Client: This site mixes exposed phenylalanines and aliphatic side chains with scattered charges and a flexible tail. How does a nanobody cover the greasy parts while satisfying the polar ones? The target is a bacterial MoaD/ThiS family protein.

Target sequence: METIMTRILYFGRVGERLGPDGRLELPVGGLAVREIRRRLAARDEVAADALLRPDVRASVDLVVVGEDALARPDQEIAFFSLFSGG

Starting nanobody: QVQLQESGGGLVQAGGSLRLSCAVSGSLSDIDLLDWYRQAPGKQRELVASLPKEGGANYADSVKGRFTITRDNAKNTVYLQMNSLKPEDTAVYYCHALALVYVGEERINHYWGQGTQVTVSS

The predicted pose of the binder on its target:
């Protein structure tokens, strides 16, 4: 299995809860954003609460994307929320 | 292009206060998220306070009740009021802005200041 330890950036309320980034092994060919979110959220209850809120959005190479977008280890991957309290 | 410049750092004794300022060269109304981060020597940069364009501020647990982020839209300035300072608050403090931009698709831009040193002595 060709995987790369990949830094996933967090901004806004996600960053407040989880710090500046998380780390996840990604296949060289990438994963869907939905699957990346699920794996990071599975780490613990704090991660699940921070990442699974409906206001948490994703970006790949600074483009805001949906859950089906493919993200690869050589790209910048971020989760962020621009909303407080939600 | 947005530019951020921090000021107000310095040396202060534990229990003291400082107010950091971040001057923004663009309009604050165009910024979707305004943050303060800090980085102590040998540690990862960490989020301290986050202020969405709408809604209330968010704070790291380590600074809740002691730090307050605010903004003054007329002056295009973001502030971090730091009270009851502790030696563990010693770090370089960075202003950060995130903006959504729509150019055929929705994109994000990040802007970072160069940082201001805060040193809290016992």
């Amino acid at each position: 299995m060709e995987t790369i330890m990949t830094r996933i950036l967090y901004f806004g309320r996600v960053g407040e809860r989880l710090g500046p980034d998380g780390r996840l092994e990604l296949p060289v060919g990438g994963l869907a954003v939905r699957e990346i979110r699920r794996r990071l959220a599975a780490r613990d209850e704090v991660a699940a609460d921070a990442l699974l809120r409906p206001d948490v959005r994703a970006s790949v190479d600074l483009v805001v994307v949906g859950e089906d977008a493919l993200a690869r280890p050589d790209q910048e991957i971020a989760f962020f929320s621009l909303f407080s309290g939600g | 292009q947005v530019q951020l410049q921090e000021s107000g750092g310095g040396l202060v004794q534990a229990g003291g206060s400082l107010r950091l300022s971040c001057a923004v060269s663009g309009s604050l109304s165009d910024i979707d998220l305004l943050d303060w981060y800090r980085q102590a020597p040998g540690k990862q940069r960490e989020l301290v306070a986050s202020l969405p364009k709408e809604g209330g501020a968010n704070y790291a647990d380590s600074v809740k009740g002691r730090f307050t982020i605010t903004r003054d839209n007329a002056k295009n300035t973001v502030y971090l009021q730091m009270n009851s300072l502790k030696p563990e608050d010693t770090a370089v403090y960075y202003c950060h802005a995130l903006a959504l931009v729509y150019v055929g698709e929705e994109r994000i831009n990040h802007y970072w200041g160069q940082g201001t040193q805060v040193t809290v002595s016992s």

Consultant: Every structure here, and every gain, loss or neutral effect, is a computational estimate rather than a measurement. Numbering is sequential along each chain, not by an antibody scheme. Each step is compared with the incumbent, the best design so far.

Client: The binder's Gly56, in CDR2, hydrogen-bonds through its backbone to the target's Ser84. Is G56P bad news for binding?

Consultant: Neither good nor bad, by prediction, so the starting design stays. Proline keeps the bond and rests against Ser84, for no evident benefit.

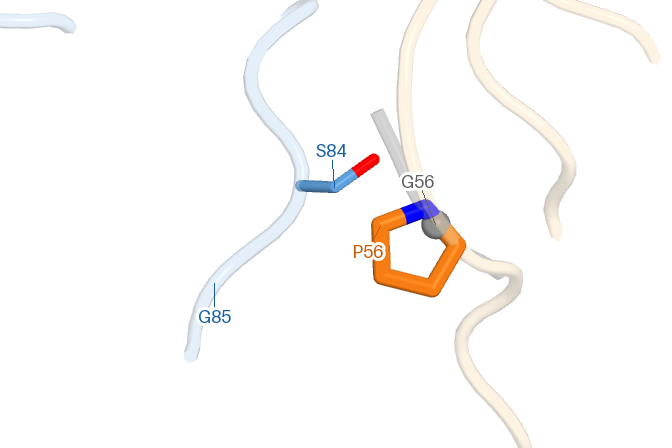
G56P near target Ser84 and Gly85, with the old side chain gray, the new one orange and target residues blue. Here and below, any dashes link polar atoms that lie close in one sampled model; the text counts only contacts that most of the models share.

Client: In CDR3, Glu105 lies against the target's Val63, while Asn109 has no steady partner. Explain what E105V+N109L does.

Consultant: It leaves predicted binding about unchanged and is set aside. Val105 still meets Val63 and Leu109 finds no lasting contact, so extra hydrophobicity here seems to bury little.

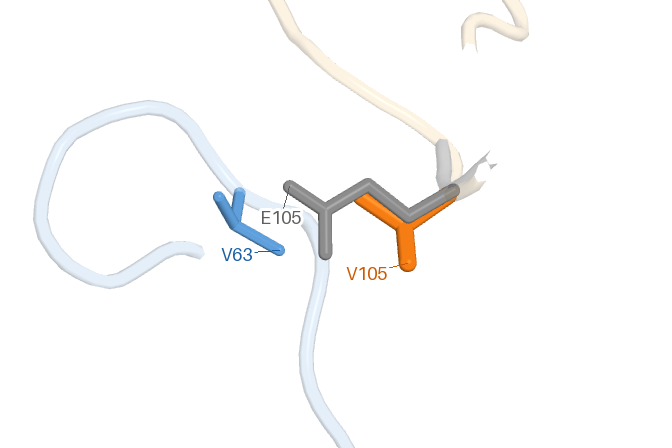
E105V beside target Val63.

Client: CDR3's Ile108 contacts the target's Ser59, Leu62 and Phe80, and pairs backbones with Leu62. Is I108S a gain-of-affinity substitution?

Consultant: No, it reduces predicted affinity. Serine preserves the backbone bond and touches Phe80, but stops packing against Ser59 and Leu62. It is probably too small and polar to cover this patch.

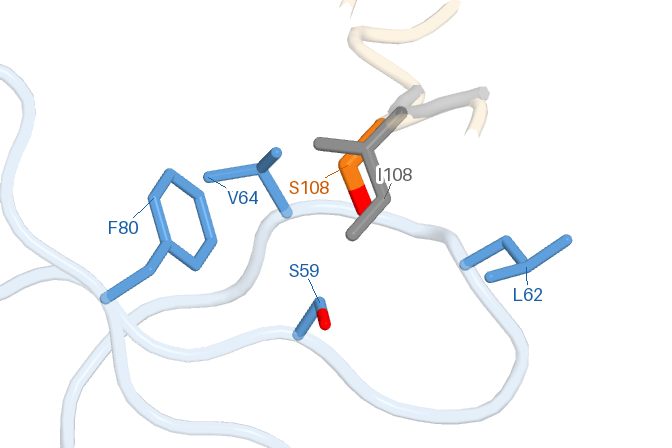
I108S among target Ser59, Leu62, Val64 and Phe80.

Client: Binder Gly55 grazes the target's Ser84, Gly56 bonds to it, and CDR3's Leu98 leans on target Phe11. Does G55S+G56P+L98T help or hurt?

Consultant: It helps in the model and becomes the incumbent. Ser55 nestles against Ser84, Pro56 retains the bond, and Thr98 meets target Leu82 instead of Phe11. Replacing both glycines may steady CDR2, but G56P alone was neutral and the credit cannot be assigned.

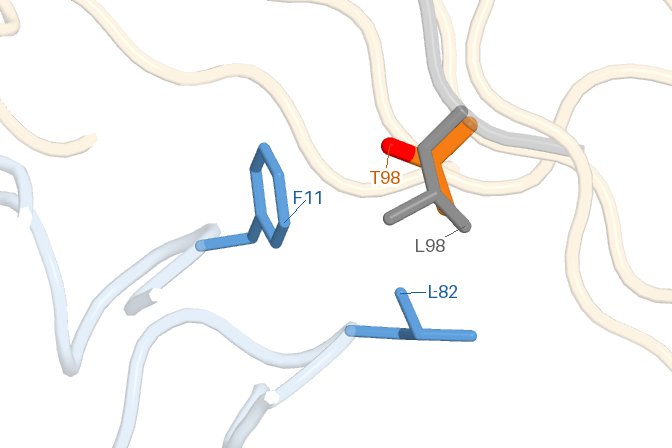
L98T with target Phe11 and Leu82.

Client: CDR1's Asp32 touches the target's Leu82, and Ile108 now covers its Leu62, Val64 and Phe80. Is binding diminished in the D32L+I108V variant?

Consultant: Yes, predicted binding is greatly diminished, and no reliable pose emerges. Valine may underfill the patch, as serine seemed to, but losing Asp32 could matter as much.

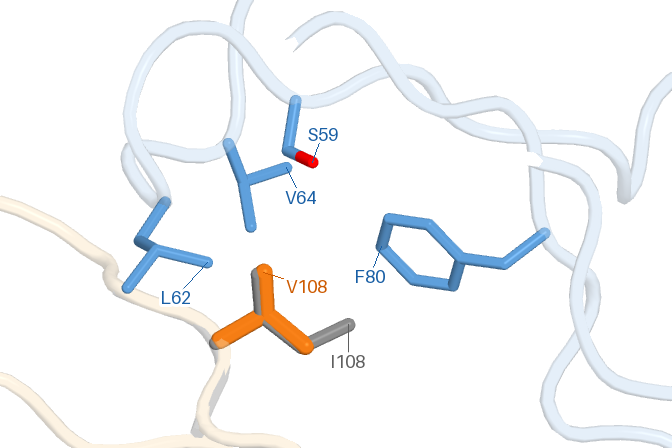
I108V among target Ser59, Leu62, Val64 and Phe80.

Client: In CDR2, Pro52 touches the target's Leu82, Phe83 and Ser84, and Asn58 now touches Ser84 too. Does P52A+N58Y weaken or strengthen the grip?

Consultant: It strengthens the modelled grip, and both substitutions are kept. Ala52 gives up Leu82 but adds a backbone hydrogen bond to Ser84, plausibly because alanine has the amide hydrogen that proline lacks. Tyr58 lies against the target's helical Glu16. Either could be responsible.

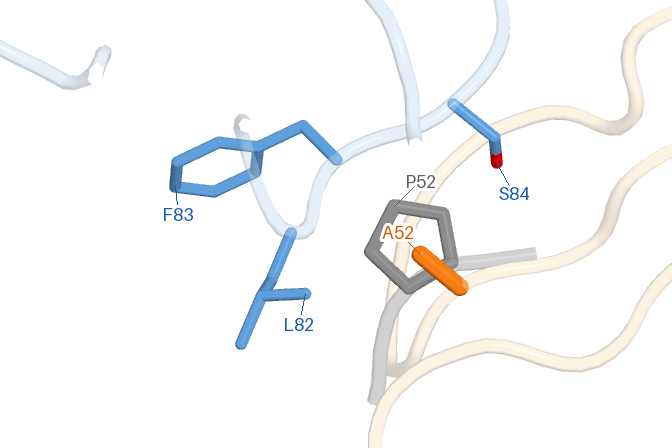
P52A beside target Leu82, Phe83 and Ser84.

Client: CDR1's Leu33 rests on the target's Leu82. Is L33F bad news?

Consultant: Yes, very bad news for predicted binding. The ring also reaches target Gly12 and Ser81, but the binder's Ala52 no longer packs against Ser84. The added bulk may push CDR2 off the tail.

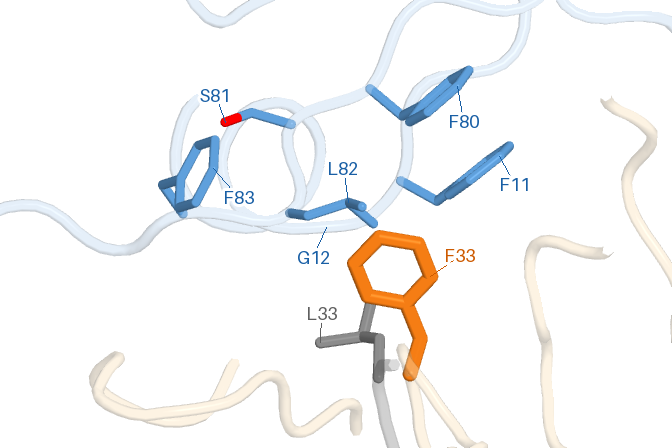
L33F amid target Phe11, Gly12 and Phe80 through Phe83.

Client: CDR3's Glu106 forms a salt bridge with the target's Arg57 and pairs backbones with its Val64, while His110 touches its Phe11. What does E106L+H110Y do?

Consultant: It severely impairs predicted binding, leaving no trustworthy pose. Leucine cannot make the salt bridge, a plausible cause, though the larger Tyr110 may contribute.

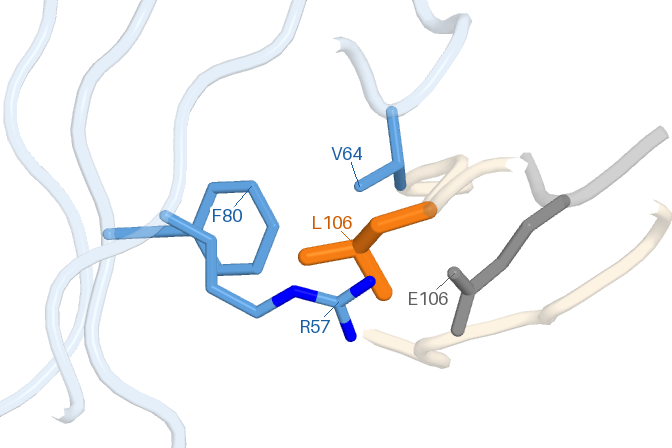
E106L near target Arg57, Val64 and Phe80, with the variant laid onto the earlier design's pose.

Client: The binder's Tyr58 lies against target Glu16. Does Y58V raise affinity?

Consultant: No, computed affinity falls sharply. Valine touches Glu16, Ser84 and Gly85, but a short, branched side chain probably replaces a broad ring poorly. Binder Arg45 also comes near the target's like-charged Arg7.

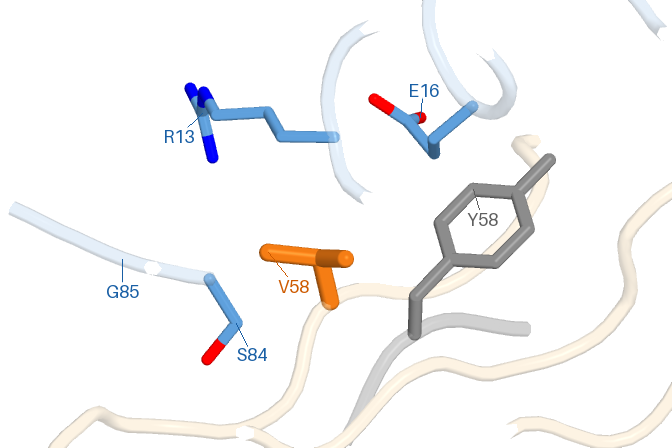
Y58V with target Arg13, Glu16, Ser84 and Gly85.

Client: CDR3's Leu100 sits against the target's Phe80 and Leu82. Does L100W help or hurt?

Consultant: It hurts badly in the prediction. Tryptophan keeps Leu82 but loses Phe80, suggesting that the indole fits this space less well than leucine.

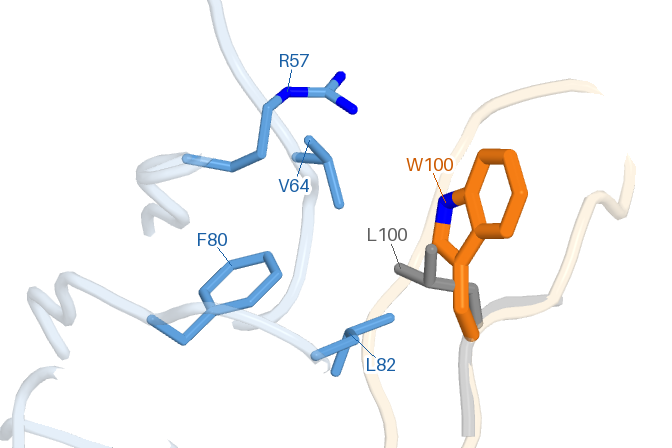
L100W near target Arg57, Val64, Phe80 and Leu82.

Client: Take that same Leu100, with Glu105 on target Val63 and Glu106 bridging to target Arg57. Is binding diminished by L100W+E105F+E106D?

Consultant: Yes, heavily, according to the model. Trp100 now reaches Arg57, Val64, Phe80 and Leu82, and Phe105 stays on Val63. Asp106 keeps the backbone pairing with Val64 but loses the salt bridge, presumably being too short. L100W was already costly alone, so the other substitutions' share is unclear.

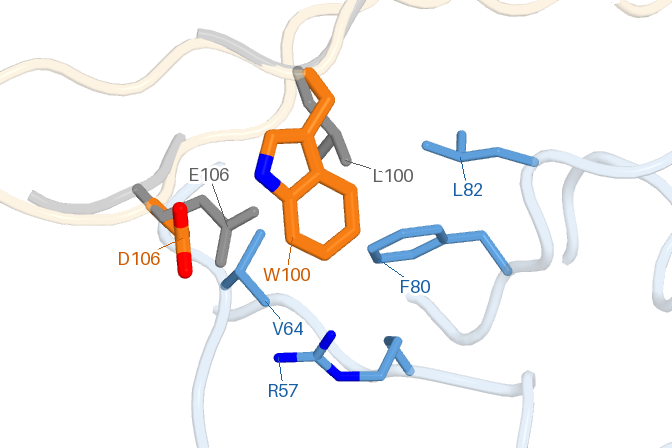
L100W and E106D with target Arg57, Val64, Phe80 and Leu82.

Client: Binder Leu33 meets target Leu82, Ala52 holds Phe83 and Ser84, and Ile108 covers the patch around Leu62. Does L33Y+A52Y+I108K weaken or strengthen the grip?

Consultant: It greatly weakens the predicted grip, and the nanobody docks differently. Tyr33 bonds to the backbone of target Val28, Tyr52 touches target Ile4 and Val28, and Lys108 bonds to the backbone of target Pro73. Two bulky rings and a charge likely suit the original surface poorly.

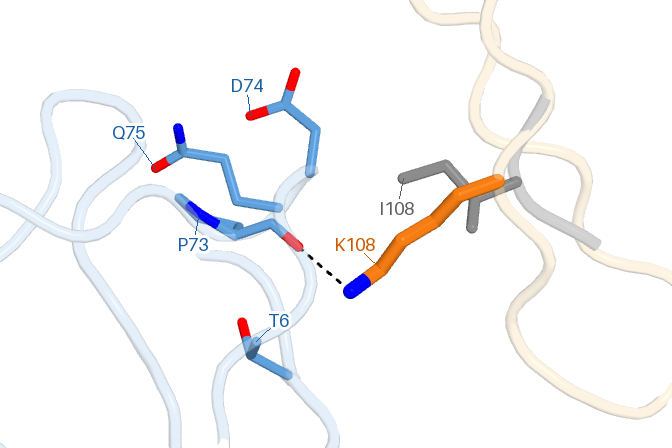
I108K near target Thr6, Pro73, Asp74 and Gln75, with the old binder laid onto the new pose.

Client: Binder Ser55 touches target Ser84, and Glu106 pairs with target Arg57 and Val64. Is S55G+E106L bad news?

Consultant: Yes, predicted binding is far worse, with no dependable pose. Earlier designs docked with Gly55, whereas both variants carrying Leu106 lack a convincing pose. That points to the lost salt bridge, although E106L never appears alone.

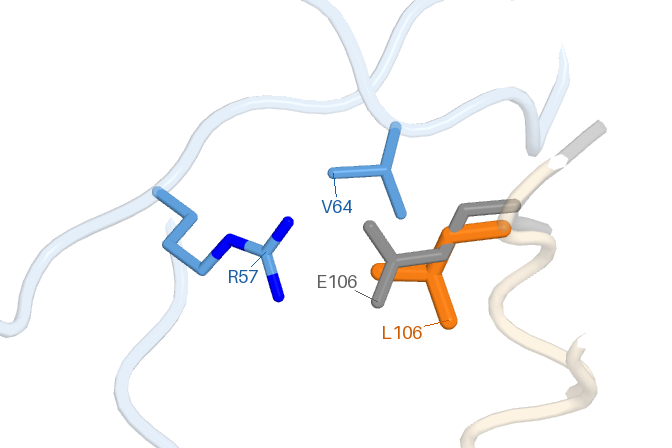
E106L near target Arg57 and Val64, with the variant laid onto the earlier design's pose.

Client: The binder's Thr98 touches the target's Leu82. Explain what T98F does.

Consultant: It enhances predicted binding and joins the incumbent. The ring contacts target Phe11, Phe80 and Leu82 together, apparently filling a hydrophobic hollow that threonine left partly open. Binder Leu33 also picks up target Phe11 and Gly12.

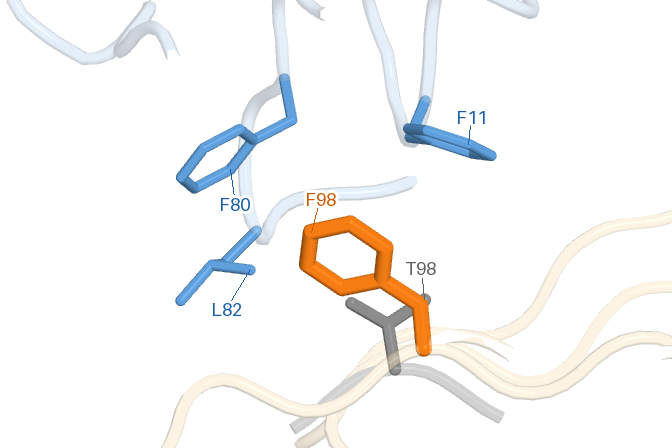
T98F among target Phe11, Phe80 and Leu82.

Client: Binder Ala52 contacts target Phe83 and bonds to Ser84, Ser55 touches Ser84, and Tyr58 meets Glu16. Does A52P+S55G+Y58I improve affinity?

Consultant: No, it lowers expected affinity. Pro52 loses the hydrogen bond and Phe83, Gly55 only brushes Ser84, and Ile58 touches Glu16 and Ser84. A looser hold on the tail and the missing ring may both count.

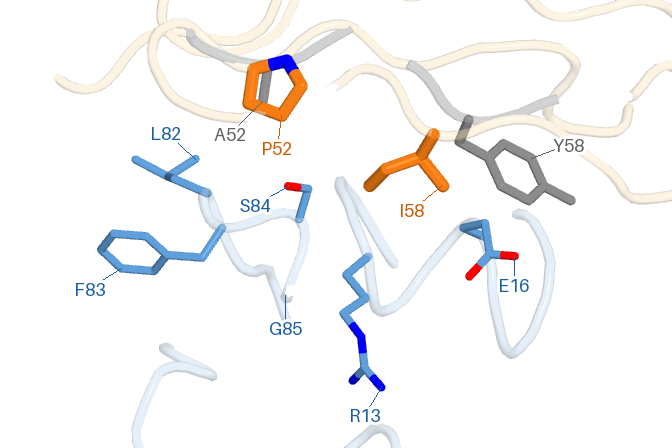
A52P and Y58I with target Arg13, Glu16 and Leu82 through Gly85.

Client: With Tyr58 still against the target's Glu16, does Y58D help or hurt?

Consultant: It hurts predicted binding. Aspartate removes the ring and places a negative charge beside Glu16. A new hydrogen bond from binder Ser50 to Glu16 seems insufficient compensation.

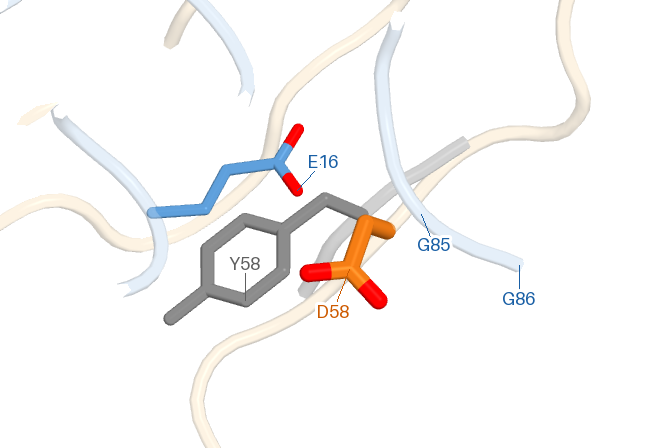
Y58D beside target Glu16, Gly85 and Gly86.

Client: Binder Leu33 touches target Phe11, Gly12 and Leu82, Phe98 sits among Phe11, Phe80 and Leu82, and Glu105 meets Val63. Is binding diminished by L33I+F98W+E105P?

Consultant: Yes, drastically in the model, which gives no credible pose. Tryptophan could overfill the hollow, isoleucine could fit differently, or proline could distort CDR3. These effects cannot be separated.

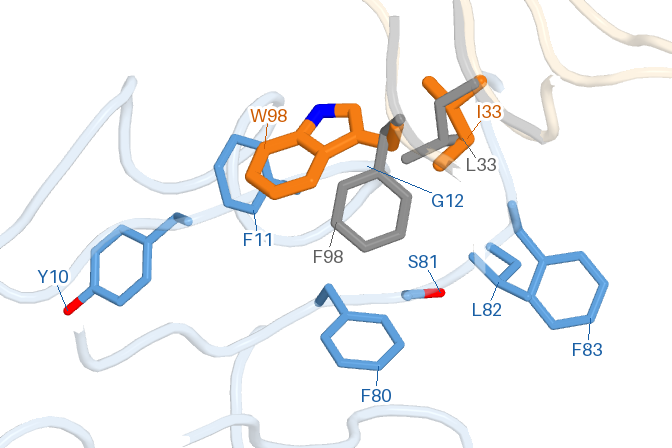
F98W and L33I near target Tyr10 through Gly12 and Phe80 through Phe83, with the variant laid onto the earlier design's pose.

Client: Which design comes out best?

Consultant: The one carrying P52A+G55S+G56P+N58Y+L98F relative to the start. It is predicted to bind far better, with a confidently modelled interface.

Final sequence: QVQLQESGGGLVQAGGSLRLSCAVSGSLSDIDLLDWYRQAPGKQRELVASLAKESPAYYADSVKGRFTITRDNAKNTVYLQMNSLKPEDTAVYYCHAFALVYVGEERINHYWGQGTQVTVSS

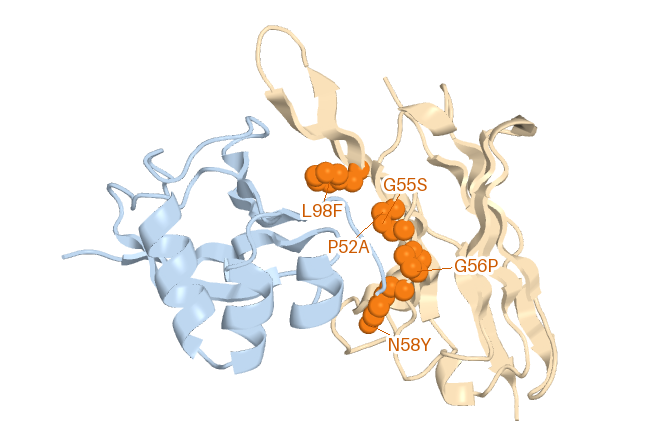
The final complex, with the target pale blue, the binder pale orange and side chains differing from the start as orange spheres.

Client: What does this target want from a binder?

Consultant: The predictions favor closely fitted hydrophobic cover over the target's Phe11, Leu62, Phe80 and Leu82, supplied by binder Phe98, Leu33, Leu100 and Ile108. At the edge, they favor Glu106, long enough to reach target Arg57, and CDR3 backbone pairing with Leu62 and Val64. In CDR2, they favor Tyr58 against target Glu16, and Ala52, Ser55 and Pro56 around Ser84, though those three are supported only in combinations.

They argue against large rings at binder positions 33 and 100, a small polar residue at 108, valine or an acid at 58, and probably any loss of the salt bridge at 106. Extra hydrophobicity at 105 and 109 brings no predicted gain.